# Designing a minibinder for a YlbF family regulator

The target is a bacterial YlbF family regulator.

Target sequence: MYEKDDILAEAERLSERIKSLDTVKEYLKVESQIHHNENLEQRMKELKKNQKQSVNLQNYGKTHALQASEEKIQDIEEDINILPIVEEFRESQAEANDLLQMMIHTMSDRLNKHQE

Starting binder: EEDEEDEDIEEIEEEIEIIVEALYERKEDPDIPYIIAEVFYKIADIVSDKWFYNDVFEKIFKRFKEFLESN

The two are predicted to dock like this:
Amino acid sequence: MYEKDDILAEAERLSERIKSLDTVKEYLKVESQIHHNENLEQRMKELKKNQKQSVNLQNYGKTHALQASEEKIQDIEEDINILPIVEEFRESQAEANDLLQMMIHTMSDRLNKHQE
Amino acid sequence: EEDEEDEDIEEIEEEIEIIVEALYERKEDPDIPYIIAEVFYKIADIVSDKWFYNDVFEKIFKRFKEFLESN
Repeated sequence: MYEKDDILAEAERLSERIKSLDTVKEYLKVESQIHHNENLEQRMKELKKNQKQSVNLQNYGKTHALQASEEKIQDIEEDINILPIVEEFRESQAEANDLLQMMIHTMSDRLNKHQE
Repeated sequence: EEDEEDEDIEEIEEEIEIIVEALYERKEDPDIPYIIAEVFYKIADIVSDKWFYNDVFEKIFKRFKEFLESN
């Protein structure tokens, strides 16, 4: 018989098994590498600064300056997207996400079948 | 040591079935919706966006999180 705490312990074990999959391990590896990329960190700081500025400019109704800030944000986003580590991250994340979505769909489908 | 990911996935699906059966046996328990949410959350936490970077990566992670919450 499964108590509530036993169900949660089993979910924790399931989480650990999923982390052991090659697809998920690759995602976790790239995720760790992206945290130590100084070029990306610098560009993310610049992006955040400009996004905050755009919110302020919008709040004060400065339409001309807002458009210039939004264009700069778009330029920074393009610079981030071309970084090799960002491309690796997006690819590995997409593969891991597809796998996780499959598992979540499986669990949801099985729960729905028991409704009968 | 070789990981056959298809075999590992099959073992994971069996574990999912064990969890589903346990949840179904208790479906009248008012705590079950919260337990279900926590089970999904432990899986979703693997691809969490608790990074120092902002909107670009946060938007990608947000779409994944929204999918999980809609199921």

All structures and binding effects here are computed predictions, not experimental measurements.

## Round 1: D8F and F64N

We begin with D8F and F64N, which together leave predicted affinity about the same. On the binder's first helix, F8 keeps the aspartate's contact with target L21 and adds S20. Position 64, on the third helix, makes no lasting contact as either residue. We keep the starting design.

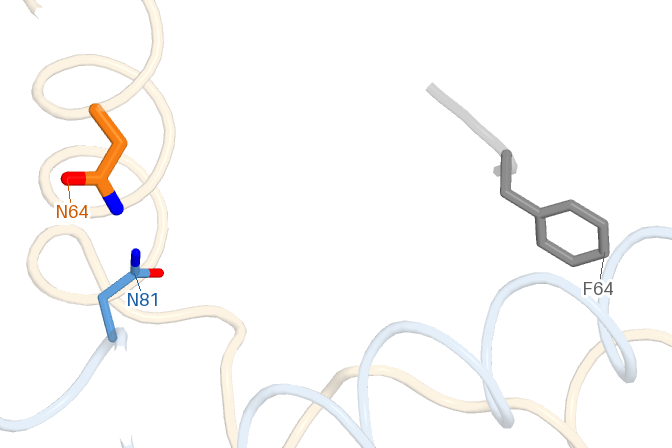
F64N near target N81, with the old binder laid onto the new pose; in close-ups the old side chain is gray, the new one orange and target residues blue. Each close-up shows one of several predicted models, with close polar atoms joined by dashes; some don't hold up in repeat predictions, and the text doesn't count them.

## Round 2: I19V and I46V

Next come I19V and I46V, and predicted affinity holds steady. V19 gives up target A11 and L14 for M107, while V46, on the second helix, trades target L100 for V24. The smaller side chains seem to find substitute partners. Neither is carried forward.

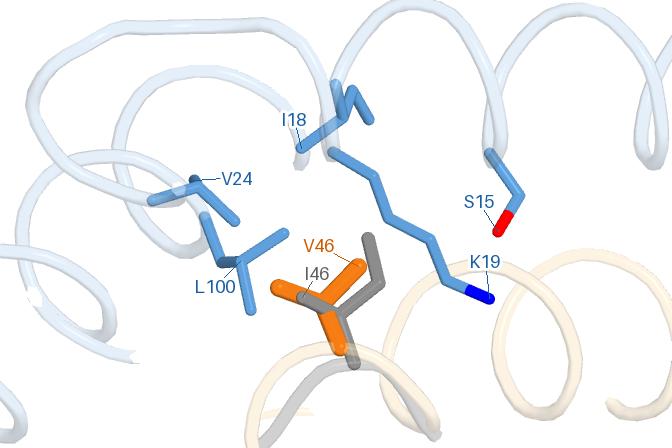
I46V with target S15, I18, K19, V24 and L100.

## Round 3: V47Q

V47Q is expected to reduce affinity, and we drop it. The valine ends the second helix, resting against target Y27 and L100. A polar amide may suit that hydrophobic patch poorly, but the variant's placement is too uncertain to interpret.

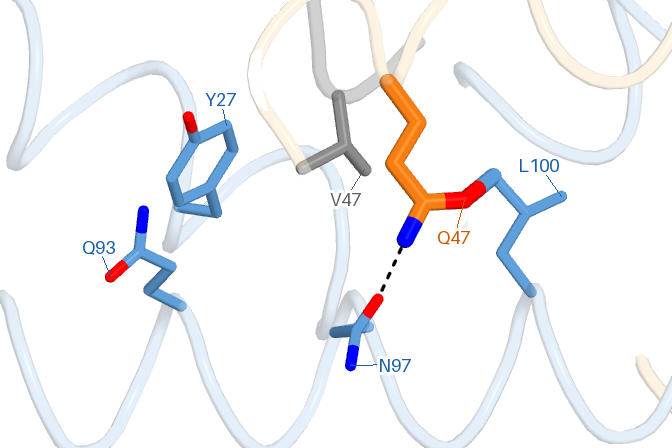
V47Q with target Y27, Q93, N97 and L100.

## Round 4: I12A

With I12A, predicted affinity is essentially unchanged. The isoleucine touches target L14, R17, I18, L21 and M103, whereas alanine reaches only M103. The binder shifts, and new contacts elsewhere may compensate. I12 stays.

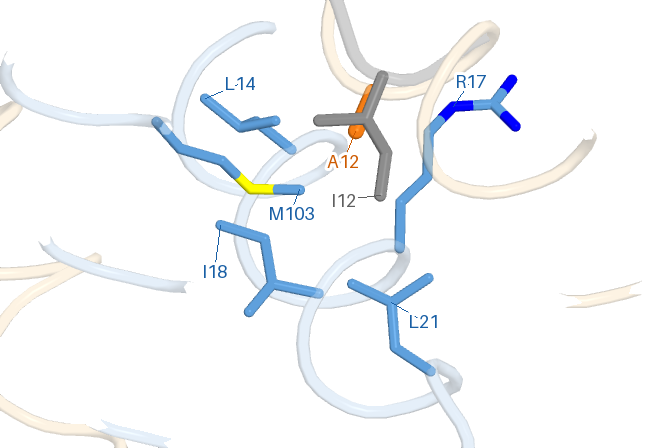
I12A with target L14, R17, I18, L21 and M103.

## Round 5: V56I

V56I makes little difference to predicted binding. In this loop, valine grazes target L47 and isoleucine grazes target N97, so the extra carbon probably has little to grip. We keep valine.

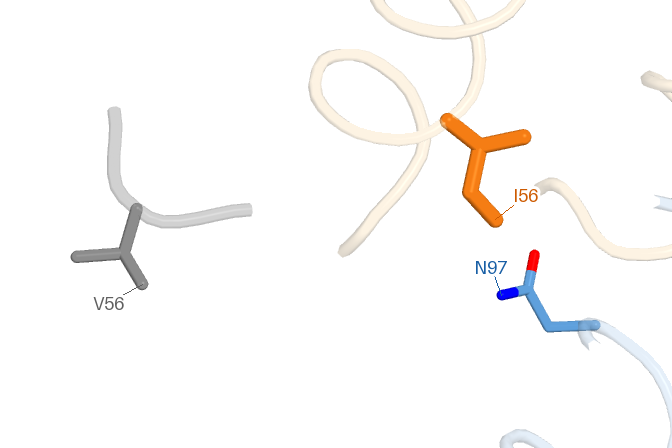
V56I near target N97, with the old binder laid onto the new pose.

## Round 6: Y24E

Y24E is predicted to bind more tightly and becomes the current lead. Late in the first helix, glutamate still lies against target H114 but loses the tyrosine's hydrogen bond to that residue's backbone. The local contacts don't explain the gain. It may come from farther away, where binder I43 meets target L100, the V47 backbone bonds to target Q93, and D49 bonds to target H35.

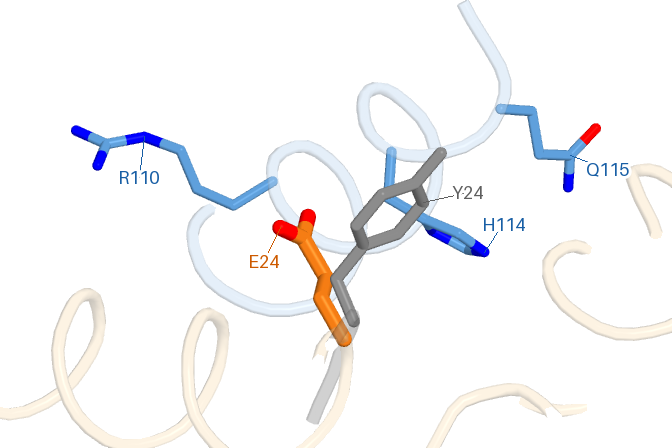
Y24E with target R110, H114 and Q115.

## Round 7: V20I

V20I leaves predicted affinity level with the current lead. Both side chains sit against target R110 and L111, so the added bulk finds no new partner. V20 remains.

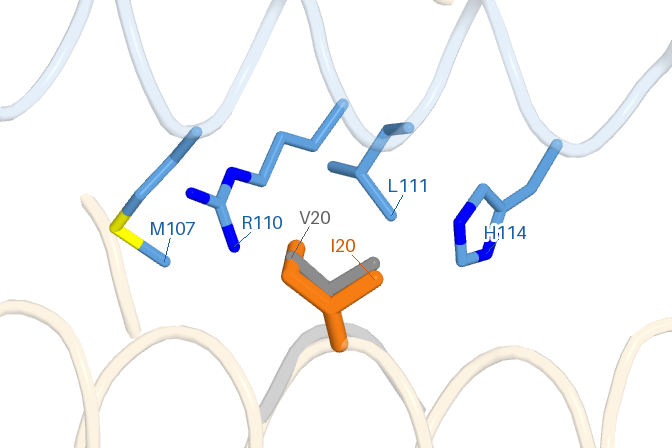
V20I with target M107, R110, L111 and H114.

## Round 8: I35T

With I35T, predicted affinity decreases sharply. On the second helix, isoleucine covers target K4 and I7, while threonine holds only K4. Farther along, binder V47 loses its backbone hydrogen bonds to target Y27 and Q93. A smaller, polar residue may seat this helix less well, and we discard it.

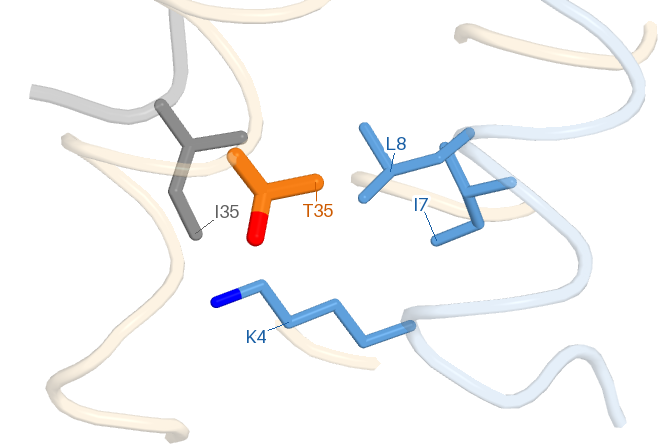
I35T with target K4, I7 and L8.

## Round 9: V39T

V39T is a much poorer predicted binder and is also dropped. Threonine has nearly valine's shape and touches the same target residues, A11 and M107. The likely cost is chemical: a hydroxyl replaces a methyl against nonpolar neighbours that offer little hydrogen bonding.

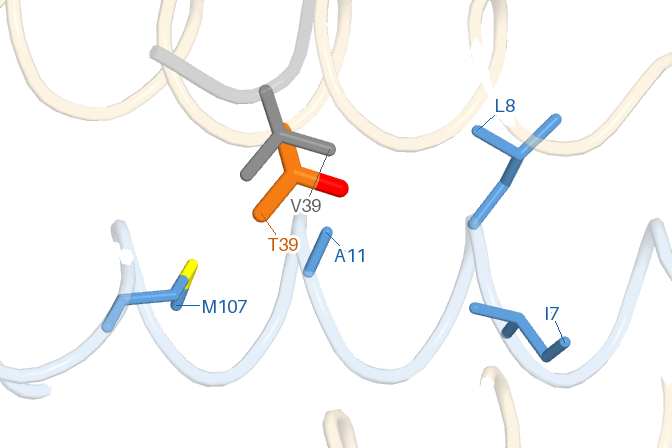
V39T with target I7, L8, A11 and M107.

## Round 10: L23M

L23M is expected to reduce affinity greatly. From the first helix, leucine bridges target I7 and L111. Methionine keeps only I7, and the binder shifts. Both are hydrophobic, so leucine's branched shape may be what matters, and we retain it.

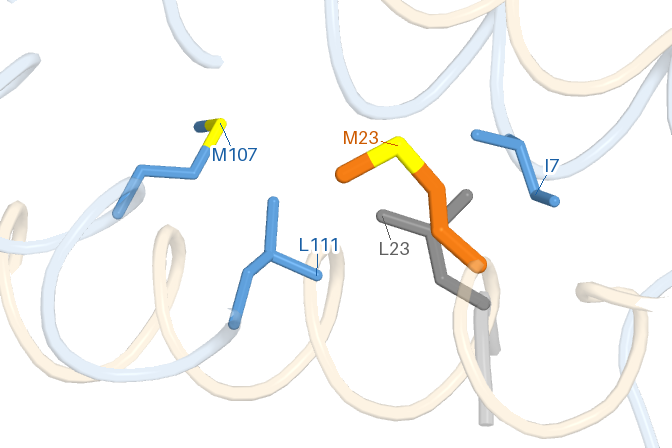
L23M with target I7, M107 and L111.

## Round 11: E15I and K27I

Combining E15I and K27I is expected to enhance affinity, and both enter the current lead. Binder E15 forms a salt bridge with target R17 but sits near the like charge of target E10. Isoleucine removes both interactions and nestles among target E10, R13, L14 and R17. In the following loop, K27 only brushes target H114, while I27 rests on Q115. Relieved repulsion and added packing are plausible causes, but we can't credit either substitution alone.

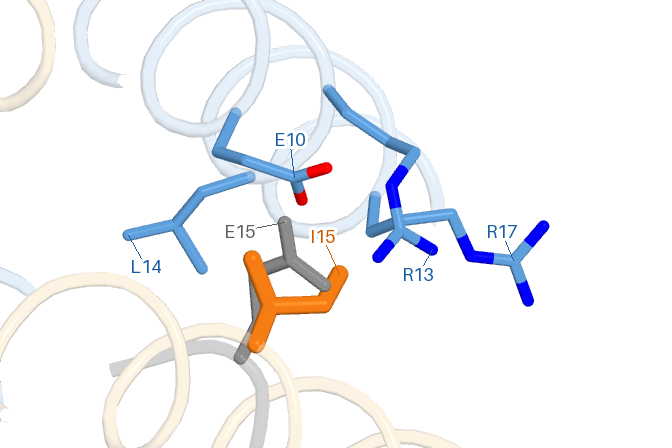
E15I with target E10, R13, L14 and R17.

## Round 12: E24Y and I46M

E24Y with I46M is predicted to bind far more weakly, so neither is kept. Y24 regains its hydrogen bond to the target H114 backbone and touches Q115. M46 keeps target I18 and gains V24, but loses S15, K19 and L100. The reversion undoes an earlier predicted gain, and methionine may fit poorly, though their shares are unknown.

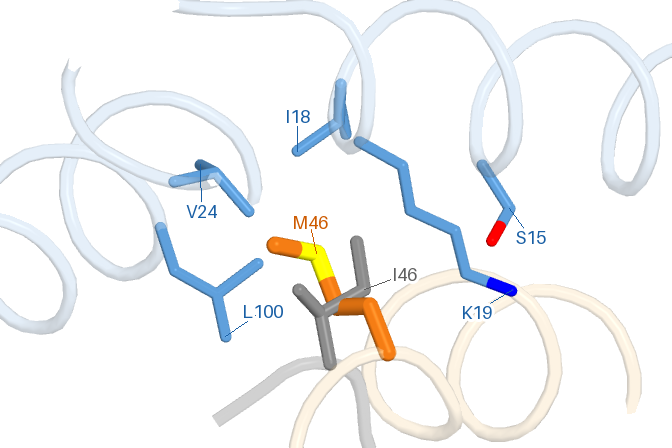
I46M with target S15, I18, K19, V24 and L100.

## Round 13: I18R

Predicted affinity barely moves with I18R. On the first helix, packing against target Y2 and E10 gives way to a salt bridge with E10, apparently an even trade. The current lead keeps isoleucine.

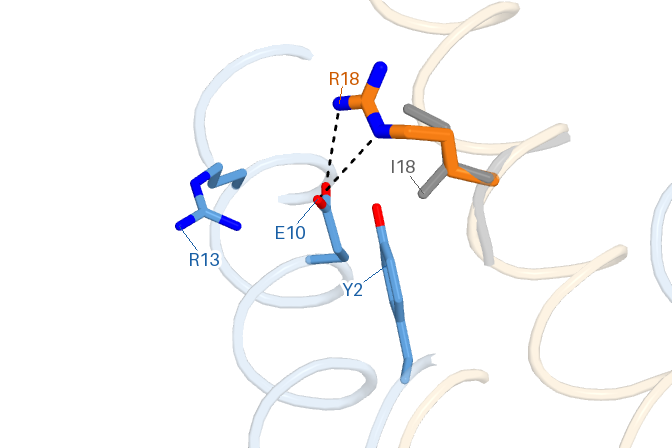
I18R with target Y2, E10 and R13.

## Round 14: I60Q

With I60Q, predicted affinity increases, and we adopt it. This third-helix position touches target I104 before and after. In the preceding loop, however, binder N54 gains a hydrogen bond to target N97, and the V56 backbone gains one to target Q101. Other contacts are lost, but the benefit may come from this loop settling differently.

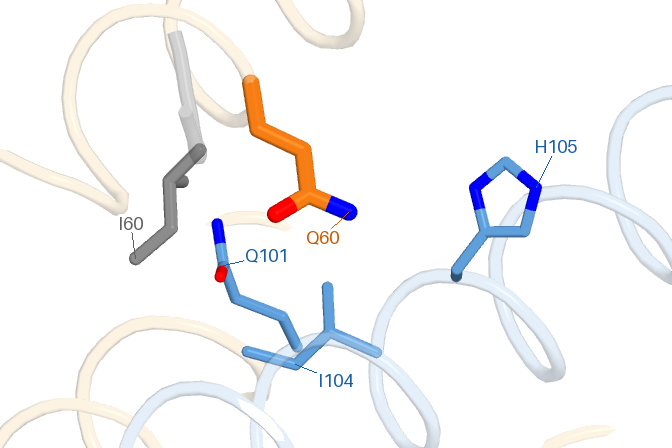
I60Q with target Q101, I104 and H105.

## Round 15: I18K and F40K

I18K plus F40K gives a poorer predicted binder, and we drop both. K18 touches target E10 but approaches the positive target R13. On the second helix, F40 covers target I104, M107 and S108, while lysine retains only I104. Since arginine is tolerated at 18, losing the ring is the likelier cause, though it isn't tested alone.

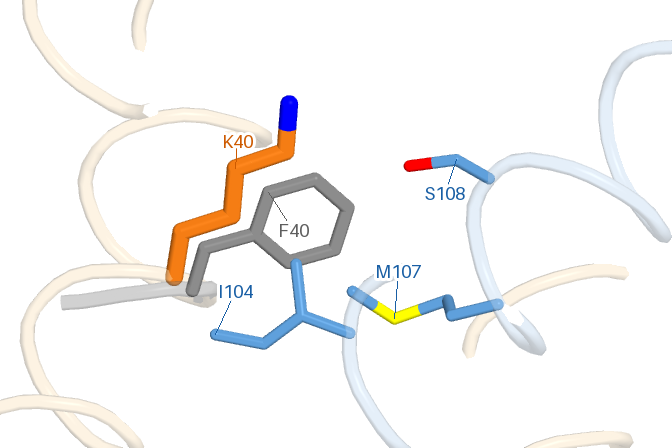
F40K with target I104, M107 and S108.

## Round 16: W51E

W51E is predicted to bind more weakly. From the loop after the second helix, tryptophan spreads across target I34, H35, L40, E41 and M44. Glutamate makes no lasting contact, presumably being too small and charged for this largely hydrophobic patch. W51 stays.

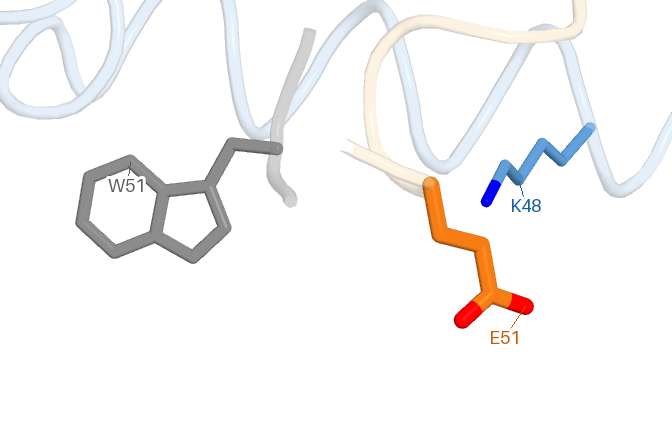
W51E near target K48, with the old binder laid onto the new pose.

## Round 17: W51F

Predicted affinity also decreases with W51F. Phenylalanine keeps target H35 and M44 and reaches K48, but loses I34, L40 and E41. Aromatic character alone seems insufficient, so we keep the broader indole.

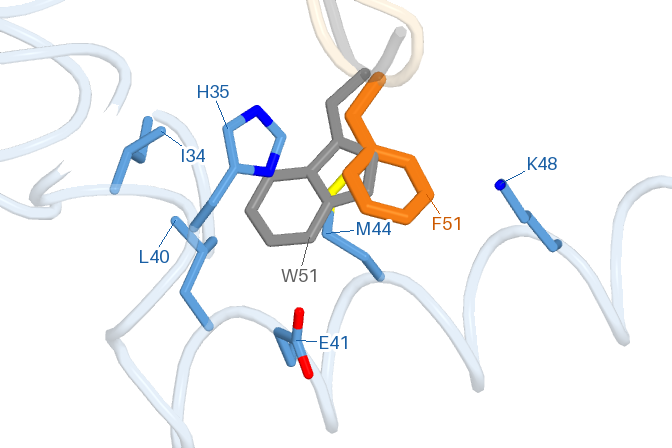
W51F with target I34, H35, L40, E41, M44 and K48.

## Round 18: F52L

F52L, next door, is expected to reduce affinity. Leucine holds target I34, M44 and F89 but lacks the ring's contacts with I80, V86 and R90. It probably underfills the pocket, and F52 is retained.

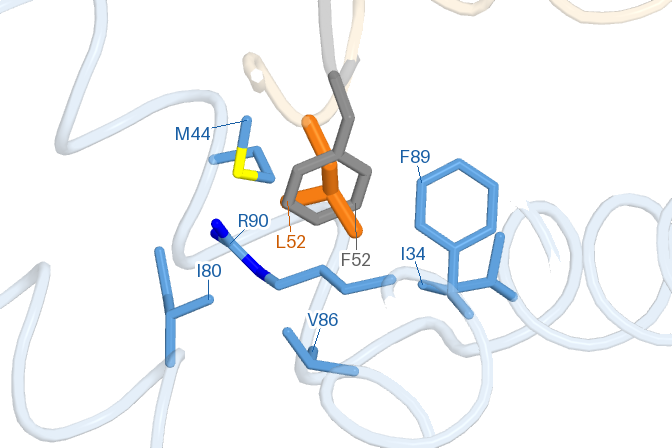
F52L with target I34, M44, I80, V86, F89 and R90.

## Round 19: D49S

D49S is a poorer predicted binder and is set aside. In the same loop, aspartate hydrogen-bonds to target H35 and lies against E31 and F89. Serine keeps only F89. The lost bond and packing seem to outweigh relief from the like charge of target E31.

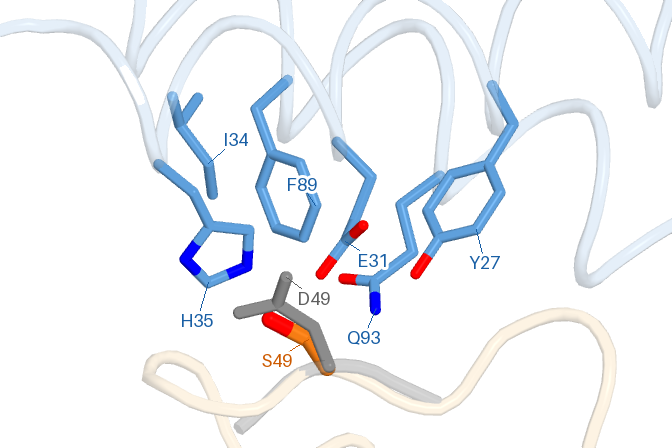
D49S with target Y27, E31, I34, H35, F89 and Q93.

## The resulting design

The best design overall comes from round 14 and carries E15I, Y24E, K27I and I60Q. It is predicted to bind far more tightly than the start, with a confidently modelled interface.

Final binder: EEDEEDEDIEEIEEIIEIIVEALEERIEDPDIPYIIAEVFYKIADIVSDKWFYNDVFEKQFKRFKEFLESN

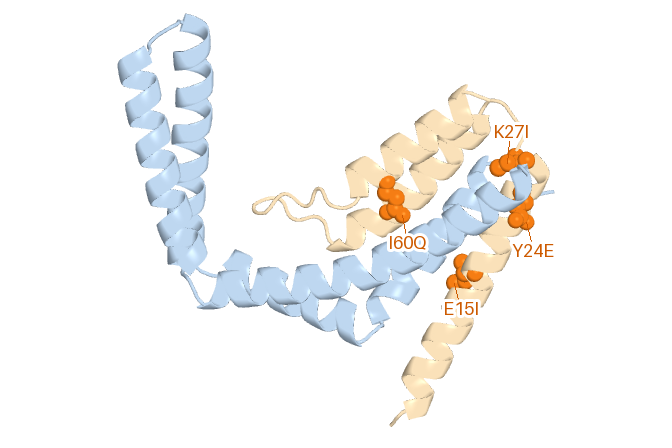
The final complex, with the target pale blue, the binder pale orange and side chains that differ from the start as orange spheres.

## What this target wants

The predictions favor branched hydrophobic residues along the binder's first two helices: L23 between target I7 and L111, I35 on target I7, V39 on target A11, and V47 on target Y27 and L100. They disfavor polar replacements at 35, 39 and 47, and methionine at 23. F40 and I46 also look worth keeping, although they are only changed in paired substitutions.

In the binder's second loop, the models favor large aromatics, W51 and F52, around target I34 and M44, with D49 bonding to target H35. Shrinking any of these lowers predicted affinity.

Elsewhere, they favor glutamate over tyrosine at binder position 24, glutamine over isoleucine at 60, and isoleucines at 15 and 27 as a pair. Binder positions 12, 18, 20 and 56 tolerate the single substitutions tried. Above all, the predictions favor matching shape as well as polarity in the hydrophobic patches, where even a conservative substitution can be costly.